Interviewer: The target is an M67 family metallopeptidase from Chloroflexota: MFSINNEHKQEIISHALEENPNECCGILVGKDGVVDKVRRMTNTAASPYRYDMDPSELMNILDSEYENSENELVAIYHSHTHSEAYPSDTDVRLAPTSFFPDAFYILVSLLDKDNPDVRSFRIEDGIVKEEELGID

The starting minibinder is: NRKMKFIVMVQPQDGGLASVLALLKRDGEVLVVRVPIDLDNVDPEKTAQKVVDRVAKEAGLSSPEDLKILAKMKEEVIKFLNSLSWENLKGYFQ

Predicted structure:
């Protein structure tokens, strides 16, 4: 089970709406699987259909979060501007190319911009398993 | 104790190539090491050795303690590269 609070959820949604029509991306950081912060990142693809995280930006965020709070990466999020909140084939293929084997993946769908859908997943060995997303 | 944190990734390159990207932070600076990988003949051991050799050279790591860190880094890079489906990635990167 994976939990965030309503403020974290609203921050992710706000980020997605602000970047629309481009996909947004970012990470959630915390300790022992408990989320502390949402950290927005730049989608270097600048595209409504895909996202790319800049590796140097990611490293700087993670280093700063560890130095200041002992936070580590808990989740990676991105938005889908025209599809459901479910990992695409590309999302599944690219998930293992980063060294974050324990990361949760959060998808935000803007199909209904008045009521964005937010879902959470594990992606292991090409297999998508939806995780119940608790809101505290 | 402060611990050197590193991130390792695989990224596509032009022409259907790929590279292993290793990033580590020390003394306020991000060191970026990029090692090409032959998608037709992936060799995790040789690739990981090239990664740690470049890290050692660029970060000036040569002490016995540094060599232990580099050996652990090599093991982690090998494990990471062995965990990937290179057949699937090759189809995506082209």
């Amino acid at each position: 089970m994976f939990s965030i609070n309503n403020e974290h959820k609203q921050e992710i949604i706000s980020h997605a709406l602000e970047e629309n029509p481009n996909e947004c991306c970012g990470i959630l950081v915390g300790k022992d699987g408990v989320v502390d912060k949402v950290r927005r990142m730049t989608n270097t693809a600048a595209s409504p259909y895909r996202y790319d995280m800049d590796p140097s930006e990611l490293m700087n965020i993670l280093d700063s979060e560890y130095e200041n709070s002992e936070n580590e990466l808990v989740a990676i999020y991105h938005s889908h501007t025209h599809s459901e909140a479910y990992p695409s084939d590309t999302d599944v293929r690219l998930a293992p190319t980063s060294f974050f084997p324990d990361a949760f993946y959060i998808l935000v769908s803007l199909l209904d911009k008045d009521n964005p859908d937010v879902r959470s997943f594990r992606i292991e060995d090409g297999i998508v398993k939806e995780e119940e997303l608790g809101i505290d | 104790n402060r611990k050197m944190k590193f991130i390792v990734m695989v990224q596509p390159q032009d022409g259907g190539l790929a590279s292993v990207l290793a990033l580590l932070k020390r003394d306020g600076e991000v060191l970026v090491v990029r090692v090409p990988i032959d998608l037709d003949n992936v060799d995790p051991e040789k690739t990981a050795q090239k990664v740690v050799d470049r890290v050692a050279k660029e970060a000036g790591l040569s002490s016995p303690e540094d060599l232990k860190i580099l050996a652990k880094m090599k093991e982690e890079v090998i494990k990471f590269l062995n965990s990937l489906s290179w057949e699937n990635l090759k189809g995506y990167f082209q």

Designer: Every structure and binding outcome here is a computer prediction, not a measurement.

Interviewer: The first step is N88A, in the binder's third helix, where the asparagine has a backbone hydrogen bond to target R93. What happens?

Designer: Predicted affinity rises, and this becomes the parent, the design that further mutations build on. A88 only grazes R93. A backbone bond needs no particular side chain, so the asparagine may be dispensable, though the contacts don't explain the gain.

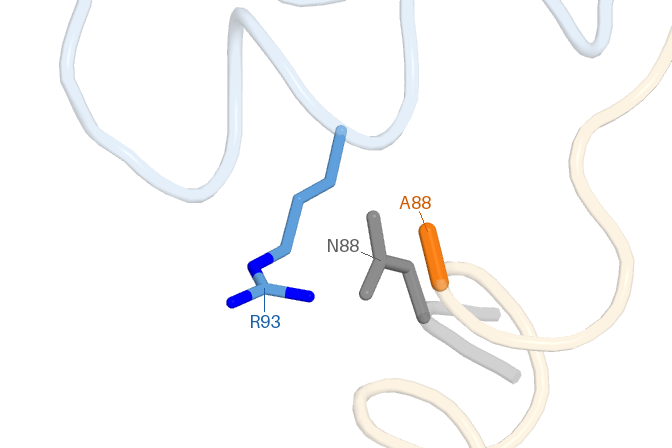
N88A beside target R93, with the old side chain in gray, the new one in orange and target residues in blue. Throughout, dashed lines are the polar contacts of just the one model drawn; the discussion ignores those that don't recur across predictions.

Interviewer: Binder F80, in the second helix, rests against target T97 and F99. What does F80K do?

Designer: It scores below the parent, so F80 stays. The lysine hydrogen-bonds to the target backbone at P96 and S98. Binder M4 and I7 pick up target F99, but binder V8 loses its packing and backbone bond there. The new polar bonds apparently can't replace an aromatic ring against this patch.

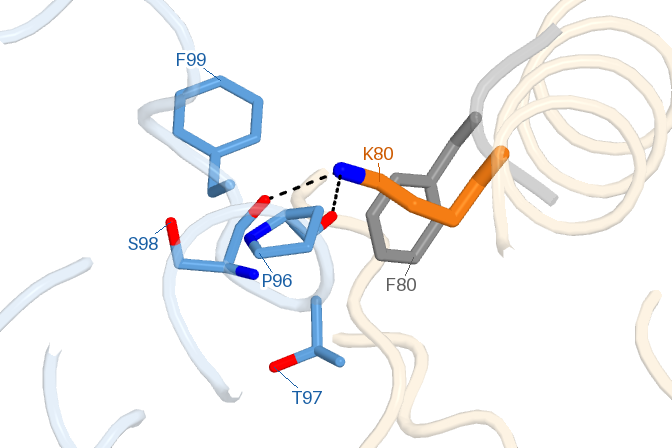
F80K with target P96, T97, S98 and F99.

Interviewer: Back in the third helix, binder A88 hardly reaches target R93. How about A88F?

Designer: That is expected to be a weaker binder, and alanine remains. The ring does lie against target R93 and L94, and binder K5 gains contact with target Y66. Added contact isn't always useful: alanine outscores both larger residues, which suggests this spot suits a small one.

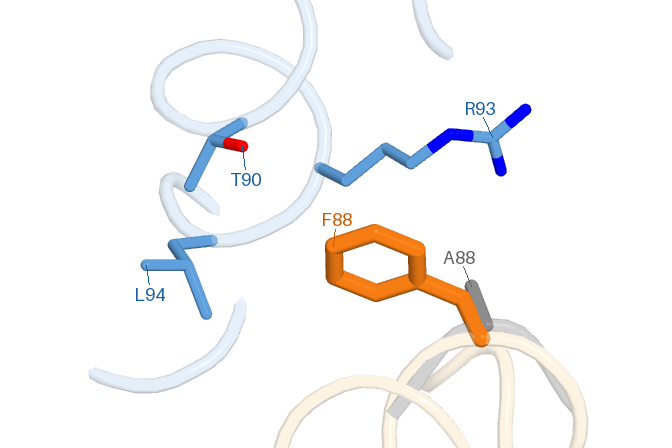
A88F near target T90, R93 and L94, with the old binder laid onto the new pose.

Interviewer: L23, on the binder's second strand, sits against target P55 and M59. What comes of L23W?

Designer: Predicted affinity falls sharply, and the mutation is dropped. The model can't place the binder with confidence, so there are no new contacts to read. Tryptophan may be too bulky to fit against the target helix or within the binder's fold.

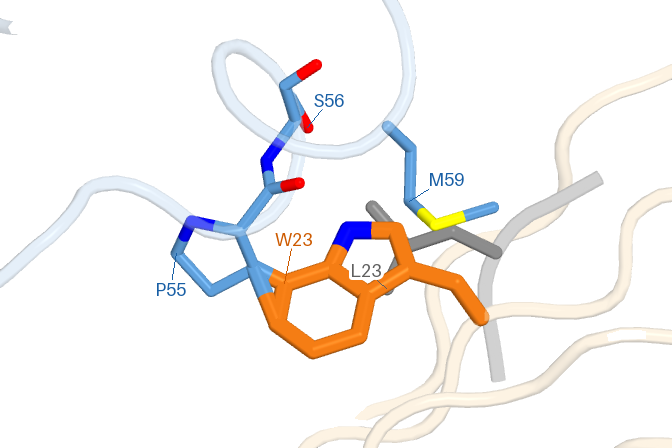
L23W with target P55, S56 and M59.

Interviewer: M4E changes a binder loop residue that has no lasting contact with the target. How does it fare?

Designer: It is predicted to bind worse, so methionine stays. The glutamate finds no partner either, while binder I7 loses target L58 and binder V8 loses its hold on target F99. A charge may be unwelcome so near the target's nonpolar surface.

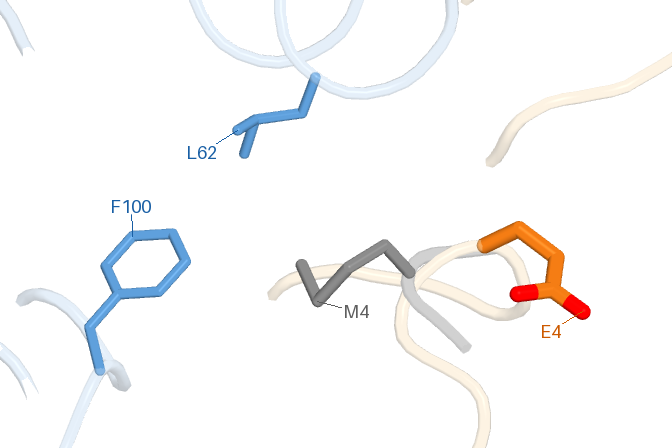
M4E with target L62 and F100.

Interviewer: R54E reverses a charge in the binder's first helix, also without steady target contact. What is the result?

Designer: It scores about level with the parent and isn't carried forward. E54 stays clear of the target, which probably explains the tolerance, although binder K25 does slip off target M59.

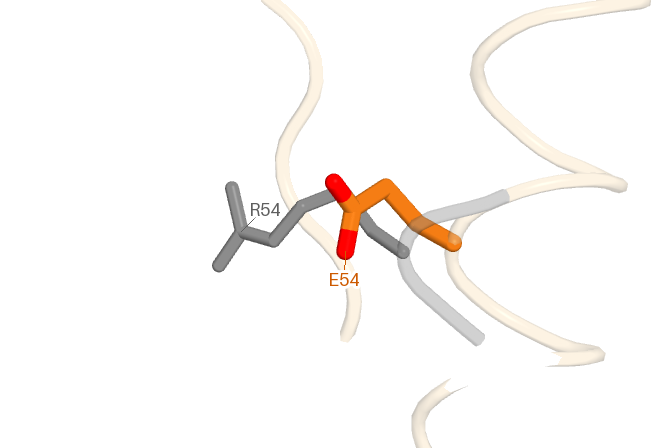
R54E, with no target residue close enough to be drawn.

Interviewer: What if binder F80, with its ring against target T97 and F99, is trimmed by F80A?

Designer: By the model, the design is less likely to bind, and F80 is retained. Alanine doesn't reach the target. Binder E76 and L84 gain contacts on this patch, but V8 loses target F99 and L89 loses target T97. Taken with F80K, this suggests that the large nonpolar ring helps seat its neighbors.

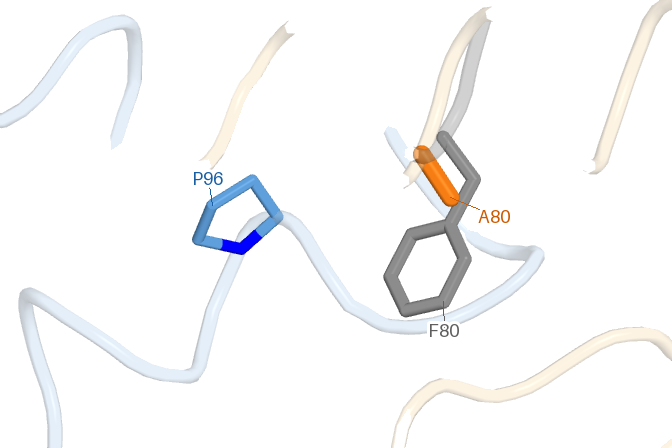
F80A near target P96, with the old binder laid onto the new pose.

Interviewer: F6, on the binder's first strand, just brushes target M59. What about F6A?

Designer: It scores far below the parent and is discarded. No reliable bound arrangement emerges. Such a light contact hardly accounts for that, so the ring may be supporting the binder's own fold.

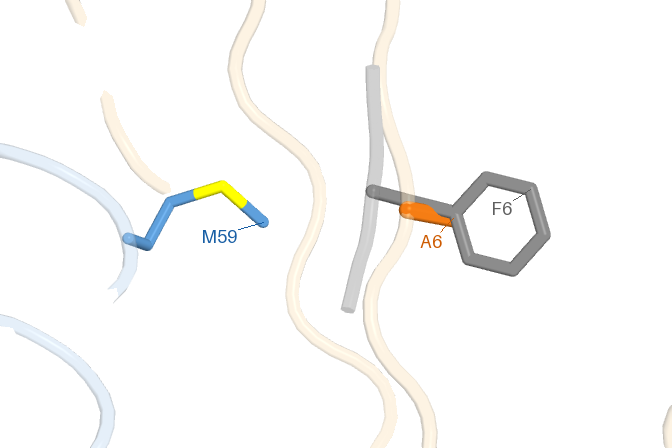
F6A with target M59.

Interviewer: Binder K3 lies in a loop, in glancing contact with target Y66. What does K3N bring?

Designer: A large fall in predicted affinity, so lysine stays. Again the model settles on no trustworthy placement. The positive charge might complement nearby target E67 and E72, but the direct contacts don't explain an effect this big.

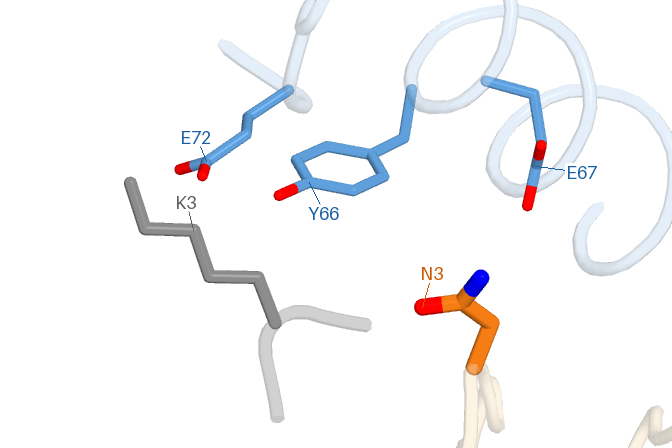
K3N laid onto the earlier design's pose, with target Y66, E67 and E72.

Interviewer: V30, on the binder's third strand, leans on target M59. How does V30I compare?

Designer: Predicted binding is essentially unchanged, and the parent keeps valine. Isoleucine holds on to M59 and also reaches target S56 and N60. Both are polar, so an extra methyl group against them probably offers little.

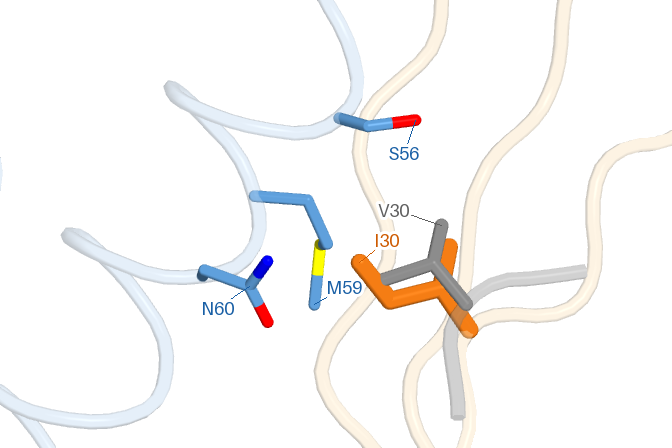
V30I with target S56, M59 and N60.

Interviewer: N1Q alters the binder's first residue, in a loop with no settled target contact. What happens there?

Designer: It scores above the parent and takes its place, so Q1 is carried along with A88. The glutamine makes no steady contact either. It is the same amide on a longer stalk, and the interface offers no explanation for the gain.

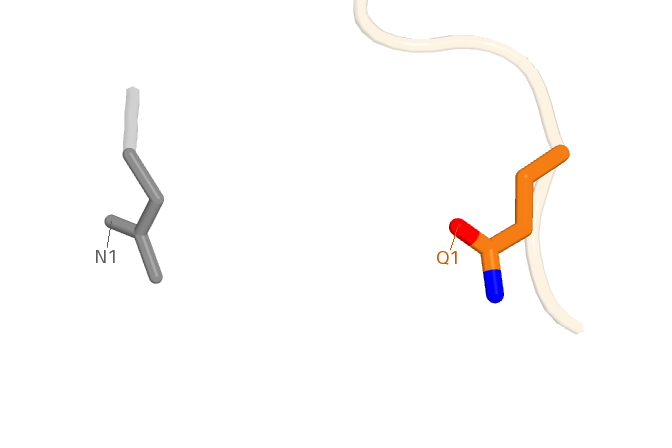
N1Q, with the old binder laid onto the new pose and no target residue near enough to draw.

Interviewer: K25, on the binder's second strand, hydrogen-bonds to target N60 and lies against D63 in a salt bridge. And K25S?

Designer: Predicted affinity falls, so K25 remains. Serine touches target M59 and D63 and hydrogen-bonds to D63, while binder M9 gains target L58. The salt bridge and the N60 bond are gone, however, and a short neutral hydroxyl seems a poor substitute for lysine's reach and charge.

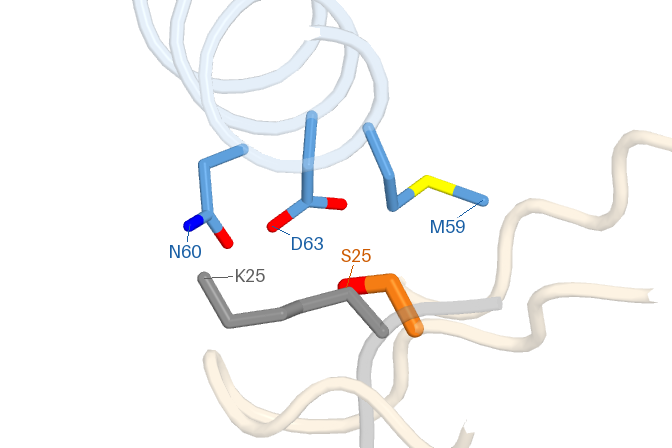
K25S with target M59, N60 and D63.

Interviewer: On that same binder strand, S19 has no consistent contact with the target. What does S19A do?

Designer: It is expected to be a much stronger binder and becomes the parent. A19 doesn't engage the target itself, but the pose shifts. Binder K5 forms salt bridges with target D63 and E67, and binder I7 gains target L62 while leaving F100. Binder V8 gives up its backbone bond to target F99, and binder L23 leaves target P55. Removing the hydroxyl may change how the strand settles into the fold, and so how the sheet meets the target.

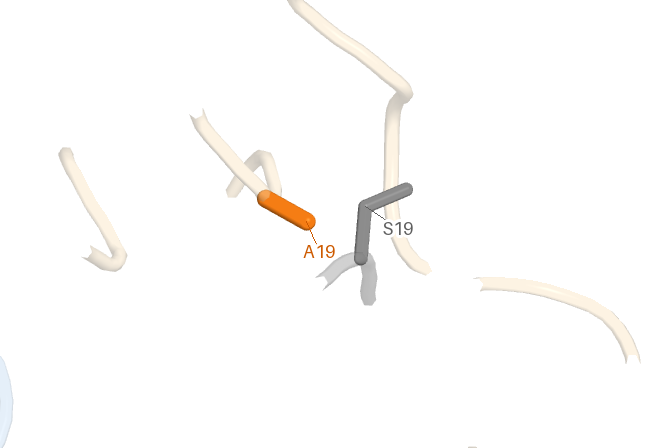
S19A, with no target residue within drawing distance.

Interviewer: Binder V8, in the first strand, still touches target F99. How does V8I turn out?

Designer: The model sees about the same likelihood of binding, and valine stays. Isoleucine meets F99 too, so either branched nonpolar side chain appears adequate.

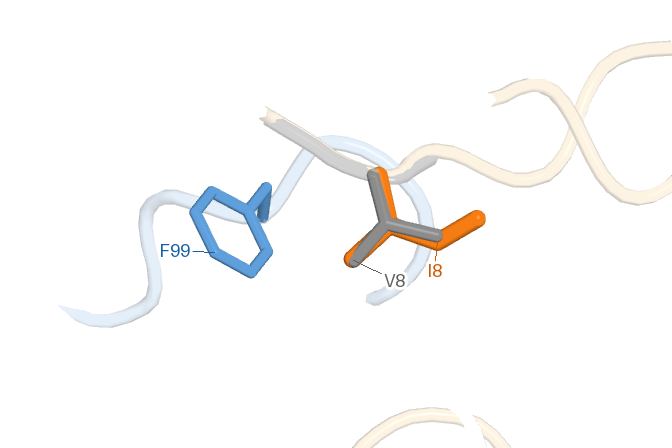
V8I with target F99.

Interviewer: L84 sits in a binder loop against target P96. What follows from L84E?

Designer: The design is predicted to bind worse and is set aside. Glutamate lets go of P96, binder V10 loses its backbone hydrogen bonding to target T97, and binder I7 loses target L62. New contacts elsewhere, such as binder F6 on target F99, don't compensate. Proline's nonpolar ring probably suits leucine better than a carboxylate.

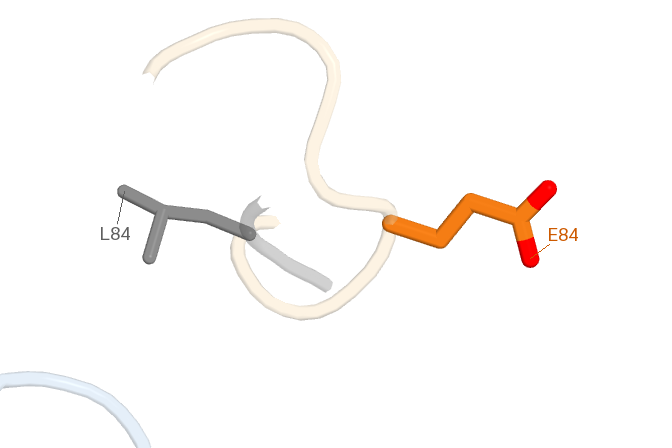
L84E, with the old binder laid onto the new pose and no target residue close enough to show.

Interviewer: Q11, on the binder's first strand, hydrogen-bonds to the backbone of target M53. What about Q11V?

Designer: It scores below the parent, which keeps glutamine. Valine makes no lasting target contact, and binder V8 comes away from target F99. The likely cost is the hydrogen bond, which valine's short hydrocarbon side chain cannot make.

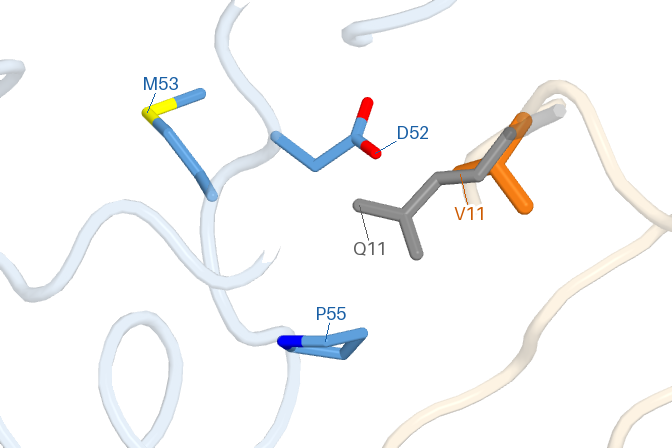
Q11V with target D52, M53 and P55.

Interviewer: Binder I7, also on the first strand, nestles among target L58, M59, L62 and F99. How does I7Y do?

Designer: It is less likely to bind, by the model, so I7 stays. Tyrosine keeps M59 and L62 but loses L58 and F99. Its flat, polar-tipped ring probably fits this hydrophobic cluster less well than a compact aliphatic group.

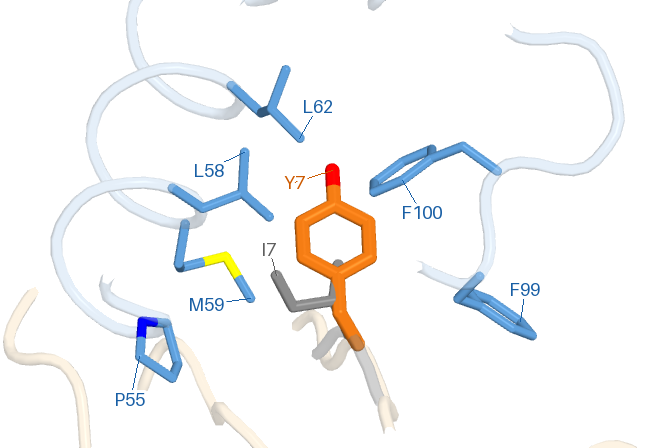
I7Y among target P55, L58, M59, L62, F99 and F100.

Interviewer: In the current parent, L24 on the second strand contacts target M59 and D63. What does L24I change?

Designer: Predicted affinity falls, and leucine is kept. Isoleucine touches the same residues, but binder F80 trades target F99 for S98, and binder Q11 gains packing on target P55. Branching closer to the backbone may nudge the sheet, though the local contacts don't reveal the cause.

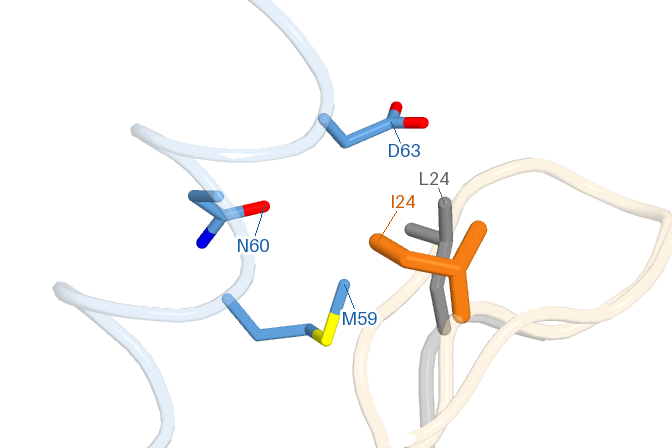
L24I with target M59, N60 and D63.

Interviewer: Returning to binder I7 and its contacts with target L58, M59, L62 and F99, what about I7L?

Designer: It scores roughly even with the parent, which stays as it is. Leucine retains L58 and M59 but not L62 or F99, and binder A22 loses target M59. Isoleucine and leucine both reach L58 where tyrosine doesn't, so an aliphatic fit there may be what counts.

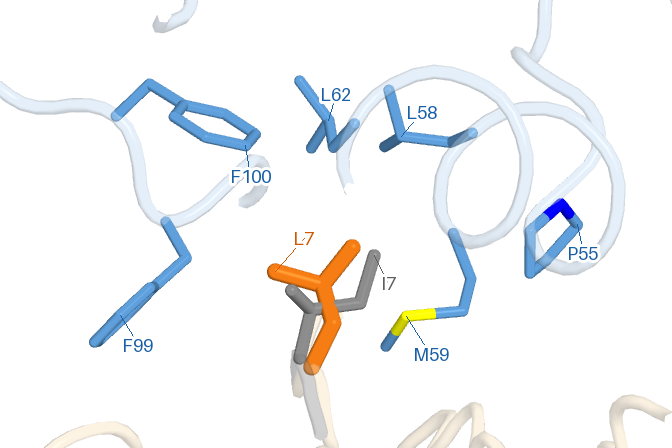
I7L among target P55, L58, M59, L62, F99 and F100.

Interviewer: Which design comes out best overall?

Designer: The one carrying N1Q, S19A and N88A, which is predicted to bind far better than the start and has a confidently modelled interface: QRKMKFIVMVQPQDGGLAAVLALLKRDGEVLVVRVPIDLDNVDPEKTAQKVVDRVAKEAGLSSPEDLKILAKMKEEVIKFLNSLSWEALKGYFQ

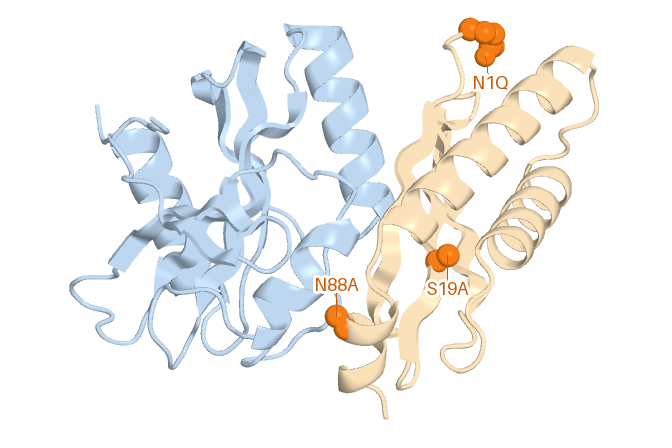
The whole final complex, with the target in pale blue, the binder in pale orange and the side chains changed by N1Q, S19A and N88A as orange spheres.

Interviewer: So what does this target want from a binder?

Designer: The predictions favor a nonpolar sheet face over target P55, L58, M59 and L62. Binder I7, M9, V20, A22, L24, V30 and V32 supply it, with isoleucine or leucine suiting position 7 and leucine preferred at 24. Polar contacts border that face: binder K5 pairs with target D63 and E67, Q11 bonds to the backbone of target M53, and V10 bonds backbone to backbone with target T97.

They also favor hydrophobic cover for target P96, T97 and F99, from an aromatic ring at binder 80, leucines at 84 and 89, and valine or isoleucine at 8. Nearby, binder Y92 rests on target T90. Alanine is preferred at binder 19 and 88, despite offering little or no direct contact.

The changes to avoid, by the model, are bulky rings at binder 7, 23 and 88, new charges at 4, 80 and 84, and loss of the polar side chains at 11 and 25. Binder K3 and F6 are worth keeping too, since a residue that scarcely meets the target can still matter greatly to predicted binding.